# Side-chain swaps in an antibody Fv against an mRNA interferase

The surface covered by this antibody combined a strand rich in arginine and lysine, a tyrosine on a helix, and loops carrying both polar and nonpolar side chains. It belonged to an mRNA interferase from a candidate phylum of bacteria, and the sequence used may represent just one domain of that protein.

Target sequence: MNDFDSWNILKQKIHARSSAFGLYANSGDVWIASLGQNIGVEQNGKGINFARPVLIVSKFNSQMVWVVPLSTKQKKVDFYFNFVDPYKQPNSLILAQLRLISTKRLKRKIYKLPKNQLDDIKNRLKTYL

Starting Fv: VH: EVKLLESGPGLVQPSQTLSLTCTVSGFSVDKFEISWVRQPPGKGLEWIAAIDLDGIKFYNSALKSRLSINRDTSKSQVFLKMNSLQTEDTAIYFCTRSSSLYGALYWGPGTMVTVSS VL: DIQMTQSPPSLSASLGDKVTITCQASQDISNFLAWYQQKPGKAPRQLIRYASTLTLGTPSRFSGSGSGRDFSFSISNVASEDIASYYCLQTSNLLTFGAGTKLEIK

Computed backbone of the complex, before any changes:
């Protein structure tokens, strides 16, 4: 069974369940989220849950958030935001991969970024709009 | 400096309830996940419970009916209760700051719990 | 729940040997796997995370590899201070330790 078929099975299960984490999810949070198997350069998730850490940039309601995926690789390009997380680990945000997700995709909260870092990230995103 | 320290009763009798406390310093319990892990003498490590930064609780499915994890953020403490103790619950009990992303990096020294008549 | 099958349960090695320990997950866990060393009477110490990334302070003679369901951990140039039990830990869905491998030096 290829990854698209496996994701389609999981996707239906995610769709059918309630959004148990929507009340806990807030701007500045980093969550493990099921991003799925996607197209071309679009960010995929990994493993049985098709998951990857994401930063919630904006919360619109308990069902709908804008997220940016994290990467362990740091790069010197415009759309990479390099930082050190609360666990003292180097990371980056791939700002160009900003997307809407349902809070049904959220699996596990990992940490919350300091407000000043979140504000810097939001200001950087504004430069693309 | 991140530190964790377990405390508990040492010796308990079968059928009683175990109460363990993990006291932390160097971080706030509402910012990070804390897990409990046990190790019977001469045996391997077994994860038993966690409480995440929002207070959401997770339990080892084999033990879930007997476990309760709680915290008091103002006291920097995480608590574990285990009901209906049996001799096979004899183990060293550790608390650790855990993460789905980074695993368990910071551990307490553990506290020995012996369940015996 | 995800099961972790770790082998062998024990190893005996001479100083300077290379030894290898394996873990197999019951499901695809990507690279959400860590390796721990535990000496008697002590708490476990993480040596490796993400299957192959050395934790700060881990000597370079330790290495890990694998992705998905099959993982290996190796010690090259085994030294006397490597006498310990070794555990894998999956973190993809809750936490599950392997059963452990006891390393002895002959």
């Amino acid at each position: 069974m290829n990854d698209f078929d496996s994701w389609n099975i999981l996707k239906q299960k995610i769709h059918a369940r309630s959004s148990a984490f929507g009340l806990y999810a807030n701007s500045g949070d980093v969550w493990i989220a099921s991003l799925g198997q996607n197209i071309g350069v679009e960010q995929n998730g990994k493993g049985i849950n098709f998951a990857r850490p994401v930063l919630i940039v904006s919360k619109f309601n308990s069902q709908m958030v804008w997220v940016v995926p994290l990467s362990t690789k740091q790069k010197k390009v415009d759309f990479y935001f390099n930082f050190v997380d609360p666990y003292k680990q180097p990371n980056s945000l791939i700002l160009a991969q900003l997307r809407l997700i349902s809070t049904k995709r959220l699996k596990r909260k990992i940490y919350k970024l300091p407000k000043n870092q979140l504000d810097d990230i939001k200001n950087r995103l504004k430069t693309y709009l | 400096e991140v530190k964790l320290l377990e405390s508990g009763p040492g010796l308990v009798q079968p059928s009683q309830t175990l109460s363990l406390t993990c006291t932390v310093s160097g971080f706030s319990v509402d910012k990070f996940e804390i897990s409990w892990v046990r190790q019977p003498p001469g045996k391997g490590l077994e994860w038993i419970a966690a409480i995440d930064l929002d207070g959401i609780k997770f339990y080892n499915s084999a033990l879930k009916s007997r476990l309760s994890i709680n915290r008091d953020t103002s006291k920097s403490q995480v608590f574990l209760k285990m009901n209906s103790l049996q001799t096979e619950d004899t183990a060293i009990y550790f608390c650790t700051r855990s993460s789905s992303l980074y695993g368990a990096l910071y551990w307490g020294p553990g506290t020995m719990v012996t369940v015996s008549s | 729940d995800i099961q972790m099958t770790q082998s062998p349960p024990s190893l005996s090695a001479s100083l300077g040997d290379k030894v290898t320990i394996t873990c197999q997950a019951s499901q695809d866990i990507s690279n959400f796997l860590a390796w721990y060393q535990q000496k008697p009477g002590k708490a476990p110490r993480q040596l490796i995370r993400y299957a192959s990334t050395l934790t700060l302070g881990t000597p370079s003679r330790f290495s890990g590899s694998g992705s998905g369901r099959d993982f290996s951990f190796s010690i090259s140039n085994v030294a006397s201070e490597d006498i310990a039990s070794y555990y894998c830990l999956q973190t993809s869905n809750l936490l599950t330790f392997g059963a452990g491998t006891k390393l002895e030096i002959k």

All structures and outcomes described here were computed by a model, and none was tested in the laboratory. The prefixes H: and L: mark the binder's heavy and light chains, and residues without a prefix belong to the target. Numbering runs sequentially along each chain and follows no antibody convention. Each trial was made on the best design so far, called the incumbent, and compared with it.

## Trial 1: H:F32Y

The swap H:F32Y in CDR-H1 was predicted to weaken binding greatly. The phenylalanine had rested against P86 and Y87 in a target loop, whereas the tyrosine variant could not be placed on the target with confidence. Tyrosine adds only a hydroxyl group, so the site may have lacked either room or a hydrogen-bond partner for it. The starting design remained the incumbent.

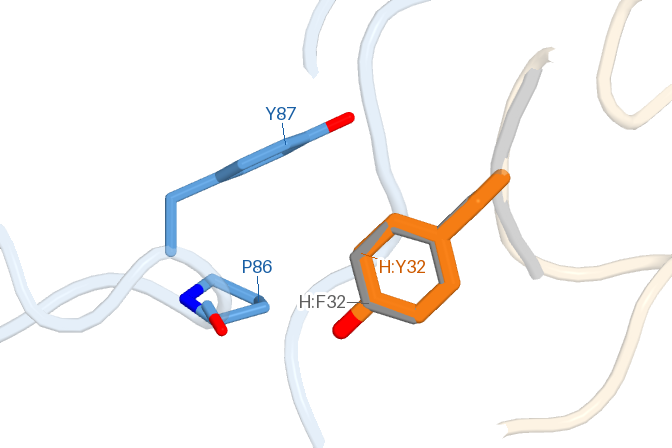
H:F32Y is overlaid on the earlier design's pose, with the old side chain in gray, the new one in orange and target residues P86 and Y87 in blue. In every panel, a dashed line is a polar contact in that particular model; the text counts only contacts that most of the models share.

## Trial 2: H:L53G/H:F58L

The CDR-H2 pair H:L53G/H:F58L was far inferior by the score and was discarded. H:L53 had lain against K109 and Y111, and H:F58 against R108, all on the basic strand. After the swaps, no reliable binding arrangement emerged. Both removed nonpolar surface, and glycine may also have loosened the loop, but their shares of the loss could not be separated.

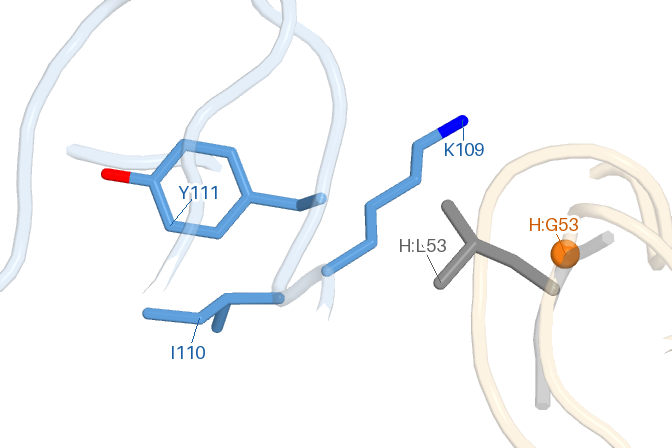
H:L53G is shown with target residues K109, I110 and Y111.

## Trial 3: L:L95Y

In CDR-L3, L:L95Y was predicted to strengthen binding. The leucine had made no consistent contact with the target, while the tyrosine just reached R108. An aromatic ring can associate favorably with arginine's flat, charged end, although so light a contact offered only a tentative explanation. The variant became the incumbent.

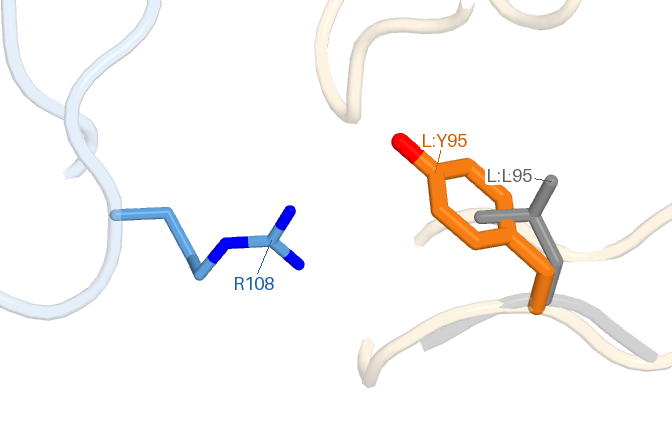
L:L95Y is shown with target residue R108.

## Trial 4: H:L101E

H:L101E in CDR-H3 was predicted to be very harmful. Leucine had nestled against the nonpolar side chains of P53 and I110, and with glutamate the model found no convincing complex. The likely cost was that of stripping water from a charged group to set it against hydrocarbon. Leucine was kept.

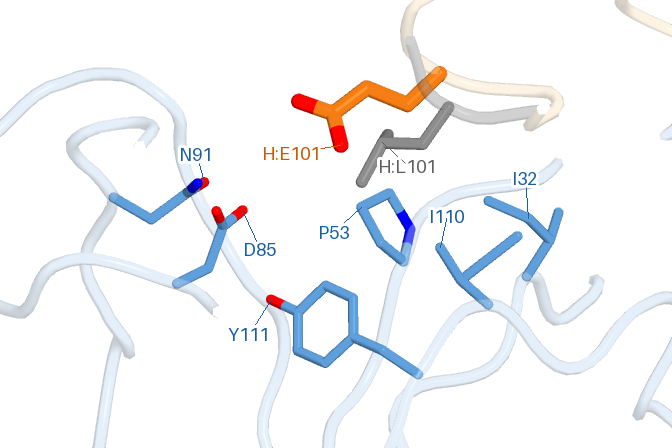
H:L101E is overlaid on the earlier design's pose, among target residues including I32, P53 and I110.

## Trial 5: H:R97Y

By the score, H:R97Y at the base of CDR-H3 was far inferior to the incumbent. Arginine had only grazed Y87, and tyrosine held no lasting contact with the target. Neighboring H:S98 gained a backbone hydrogen bond to Y87, so the contacts did little to explain the loss. The arginine, which was retained, may have helped to shape the loop.

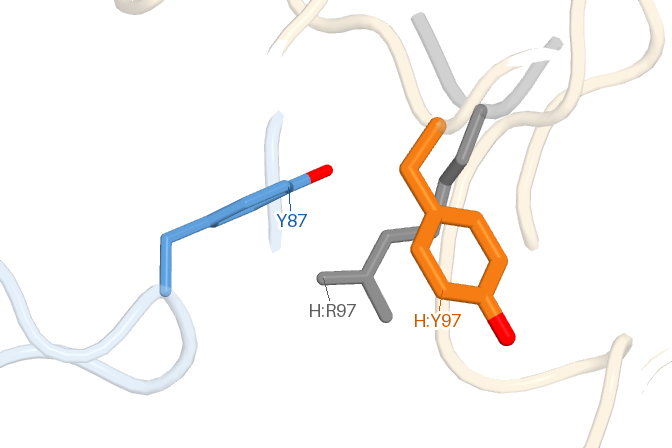
H:R97Y is shown with target residue Y87.

## Trial 6: H:D54G/L:F32L

Together, H:D54G/L:F32L were predicted to be helpful. In CDR-H2, H:D54 had leaned on K109 and formed a salt bridge with it, and glycine gave up those interactions. Position L:32 in CDR-L1 had no persistent target contact before or after.

The gain was therefore not evident from the contacts, and neither swap could be credited alone. Exposed salt bridges often contribute little, because water already solvates both charges well, which may be why this one was dispensable. Both swaps joined L:L95Y in the incumbent.

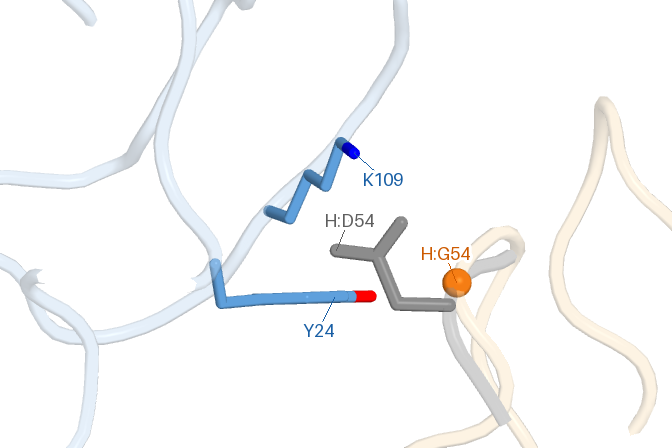
H:D54G is shown with target residues Y24 and K109.

## Trial 7: H:G54K/H:L101V

A large weakening of binding was predicted for H:G54K/H:L101V. The glycine had not engaged the target, H:L101 had covered P53 and I110, and the variant had no dependable placement. Lysine may have been repelled by K109, or the shorter, β-branched valine may have fitted the nonpolar patch poorly. The trial could not distinguish these causes, and neither swap was kept.

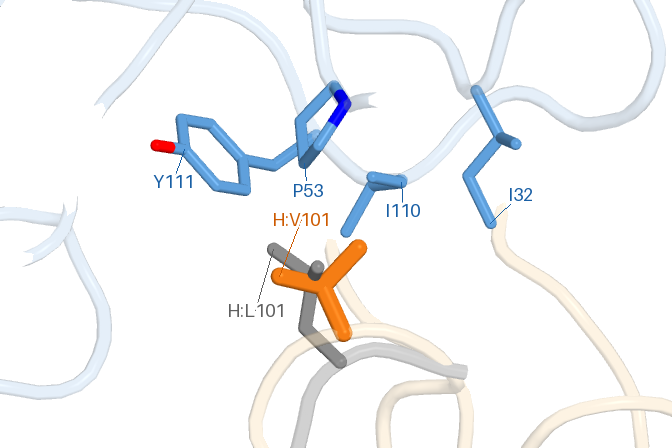
H:L101V is shown with target residues I32, P53, I110 and Y111.

## Trial 8: H:D52G/H:I56V

H:D52G/H:I56V, both in CDR-H2, proved far inferior by the score. Glycine lost the aspartate's marginal contact with K109, and valine only brushed Y24, the helix residue against which isoleucine had packed. A new hydrogen bond from the H:L53 backbone to Y24 did not compensate. Reduced packing and a more flexible loop were both plausible causes. The incumbent stood.

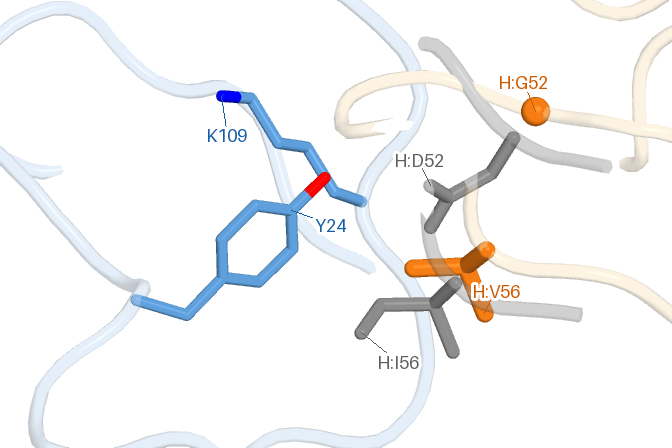
H:I56V and H:D52G are shown with target residues Y24 and K109.

## Trial 9: H:S98T

The CDR-H3 swap H:S98T was predicted to weaken binding. Serine and threonine each made only glancing contact with Y87, leaving no clear cause at the interface. Threonine keeps the hydroxyl but adds a methyl group, which perhaps crowded the loop itself. Serine stayed.

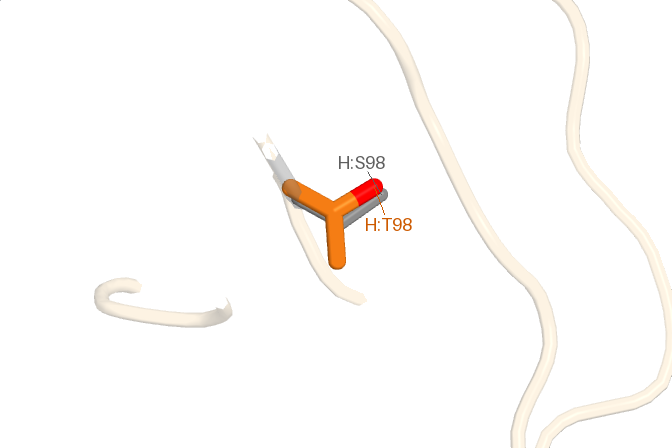
H:S98T is shown with no target residue near enough to be drawn.

## Trial 10: H:I56E/H:S98F

The combination H:I56E/H:S98F was predicted to be harmful and was dropped. Glutamate retained only a trace of isoleucine's packing against Y24, consistent with a charged side chain being a poorer partner for an aromatic ring. Phenylalanine, despite its bulk, merely skimmed Y87 as serine had. Either swap could have been responsible.

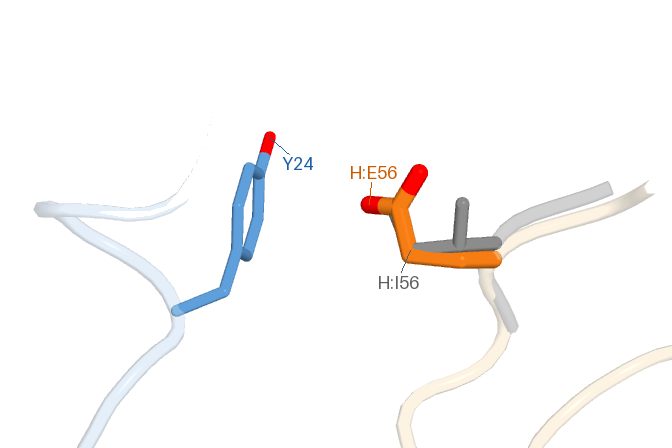
H:I56E is shown with target residue Y24.

## Trial 11: H:Y102K

With H:Y102K in CDR-H3, binding was predicted to weaken sharply. The tyrosine had formed hydrogen bonds to D85 and N91 while packing against D85, Y87 and Q89. The lysine variant yielded no trustworthy complex. Although lysine could in principle pair with D85, its flexible chain apparently could not replace a broad ring bearing a precisely held hydroxyl. Tyrosine was retained.

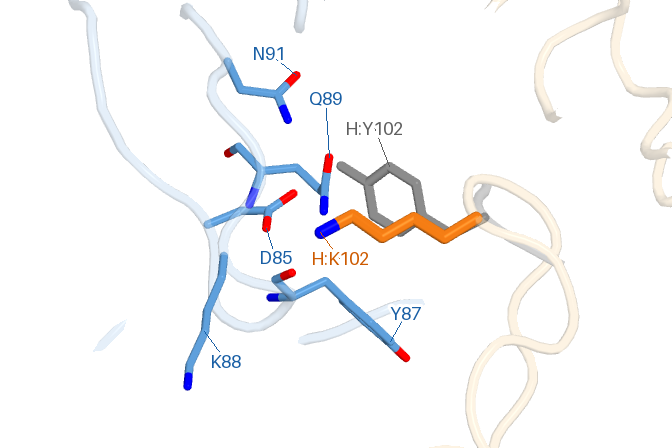
H:Y102K is overlaid on the earlier design's pose, with target residues D85, Y87, K88, Q89 and N91.

## Trial 12: H:S99D

H:S99D was predicted to be severely harmful. This CDR-H3 serine had sat against Y87, and with aspartate in its place the binder's position became uncertain. A larger, negatively charged group was probably difficult to fit and keep hydrated so close to the ring. The incumbent was unchanged.

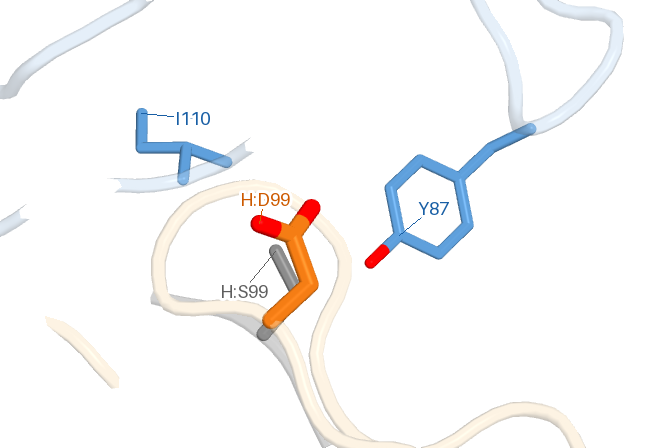
H:S99D is shown with target residues Y87 and I110.

## Trial 13: H:L53M/H:R97L

The variant carrying H:L53M/H:R97L was far inferior by the score. Methionine preserved the contacts with K109 and Y111 but lost the one that H:L53 made with I110 in the incumbent. H:L97 packed against Y87 more fully than arginine had, the H:S98 backbone gained a hydrogen bond to Y87, and H:L105 met Q89.

Elsewhere, H:I56 lost its packing on Y24, H:S100 its hydrogen bond to R108, and L:D28 its backbone hydrogen bond with I48. Such scattered changes suggested that the Fv had shifted toward the Y87 loop at the expense of other regions. Neither swap was carried forward.

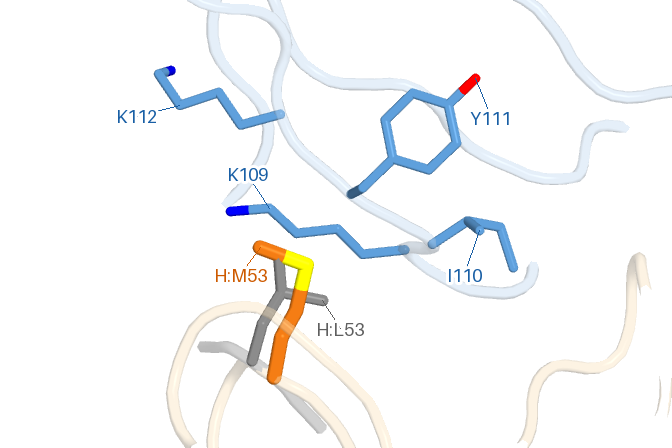
H:L53M is shown with target residues K109, I110, Y111 and K112.

## Trial 14: H:L53A

On its own, H:L53A was predicted to weaken binding greatly. Leucine had spanned K109, I110 and Y111, whereas alanine scarcely reached K109 and I110. H:D52 gained a hydrogen bond to the K109 backbone and H:S100 settled against I32, but L:D28 lost its packing on G47. This single swap isolated the value of the leucine, whose bulk probably served to cover the nonpolar parts of the strand. It stayed in the incumbent.

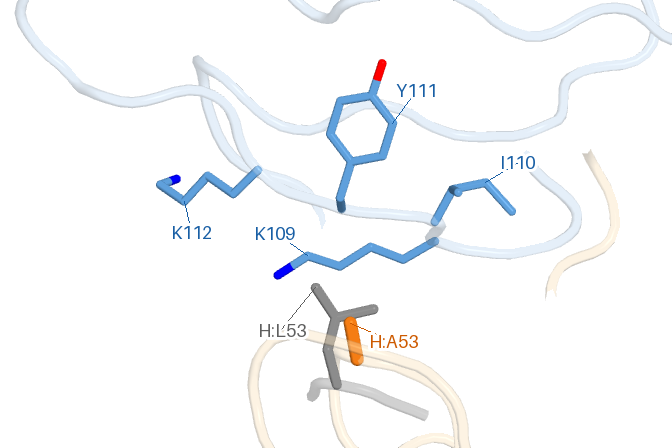
H:L53A is shown with target residues K109, I110, Y111 and K112.

## Trial 15: H:F58V

By the score, H:F58V was inferior to the incumbent. Phenylalanine had lain against R108, while valine made only slight contact with it. A broad aromatic face probably suited the arginine better than a small aliphatic group did, a reading also compatible with the earlier pair containing H:F58L. Phenylalanine was kept.

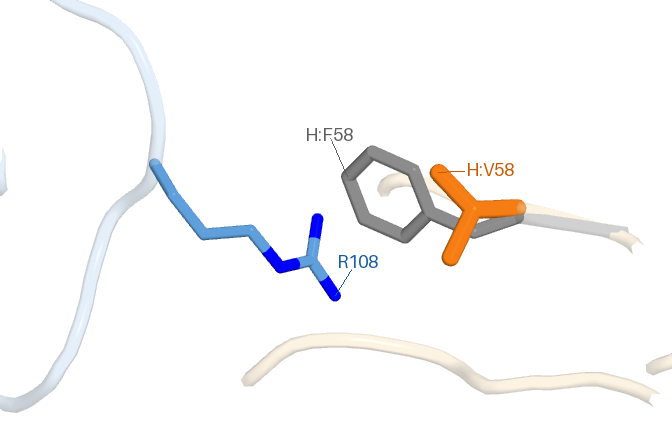
H:F58V is shown with target residue R108.

## Trial 16: L:R49Q

The framework swap L:R49Q was predicted to strengthen binding. Arginine and glutamine each formed a hydrogen bond to Q89, so that contact alone did not explain the gain. Glutamine may have supplied the bond without the cost of bringing a positive charge toward a target rich in basic residues. The swap was adopted.

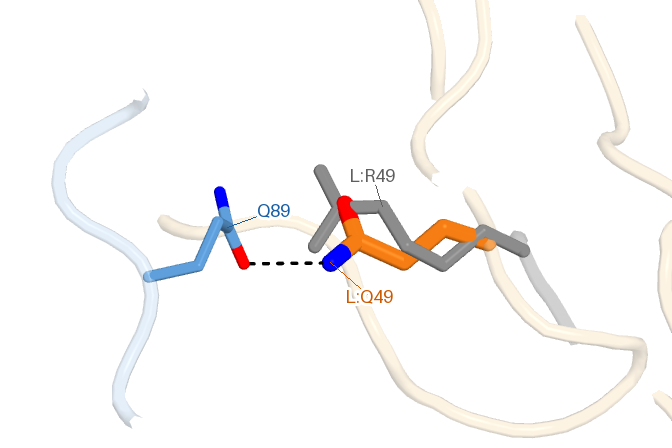
L:R49Q is shown with target residue Q89.

## The resulting design: H:D54G/L:F32L/L:R49Q/L:L95Y

The best design overall carried H:D54G/L:F32L/L:R49Q/L:L95Y. It was far superior to the starting Fv by the score, and its interface was predicted with confidence.

Final Fv: VH: EVKLLESGPGLVQPSQTLSLTCTVSGFSVDKFEISWVRQPPGKGLEWIAAIDLGGIKFYNSALKSRLSINRDTSKSQVFLKMNSLQTEDTAIYFCTRSSSLYGALYWGPGTMVTVSS VL: DIQMTQSPPSLSASLGDKVTITCQASQDISNLLAWYQQKPGKAPRQLIQYASTLTLGTPSRFSGSGSGRDFSFSISNVASEDIASYYCLQTSNLYTFGAGTKLEIK

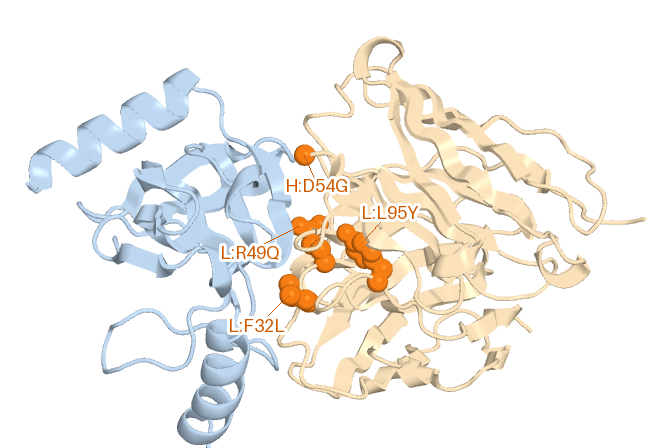
The final complex is shown with the target in pale blue, the binder in pale orange and the side chains that differ from the start as orange spheres.

## What this target wanted from a binder

Along the basic strand, the predictions favored nonpolar packing: leucine at H:53 across K109, I110 and Y111, and an aromatic ring at H:58 against R108. Tyrosine was preferred to leucine at nearby L:95. R108 also formed a salt bridge with H:E33 and a hydrogen bond with H:S100, although neither position was varied. Large aliphatic side chains appeared to suit the adjoining patches, where H:L101 met I32, P53 and I110, and H:I56 met F21 and Y24.

Around the Y87 loop, the predictions favored phenylalanine at H:32, a small neutral serine at H:99, and tyrosine at H:102 for both packing and hydrogen bonding. Glutamine at L:49 was preferred to arginine as a partner for Q89. The light chain completed the interface through untested positions, with L:D28 at G47 and I48, L:S30 at K46, and L:Y50 at T72.

The changes to avoid, according to the predictions, were placing charge at the packing positions of CDR-H3, trimming H:L53 or H:F58, and adding a hydroxyl to H:F32. H:R97 and H:S98 were also best left alone, even though they hardly touched the target.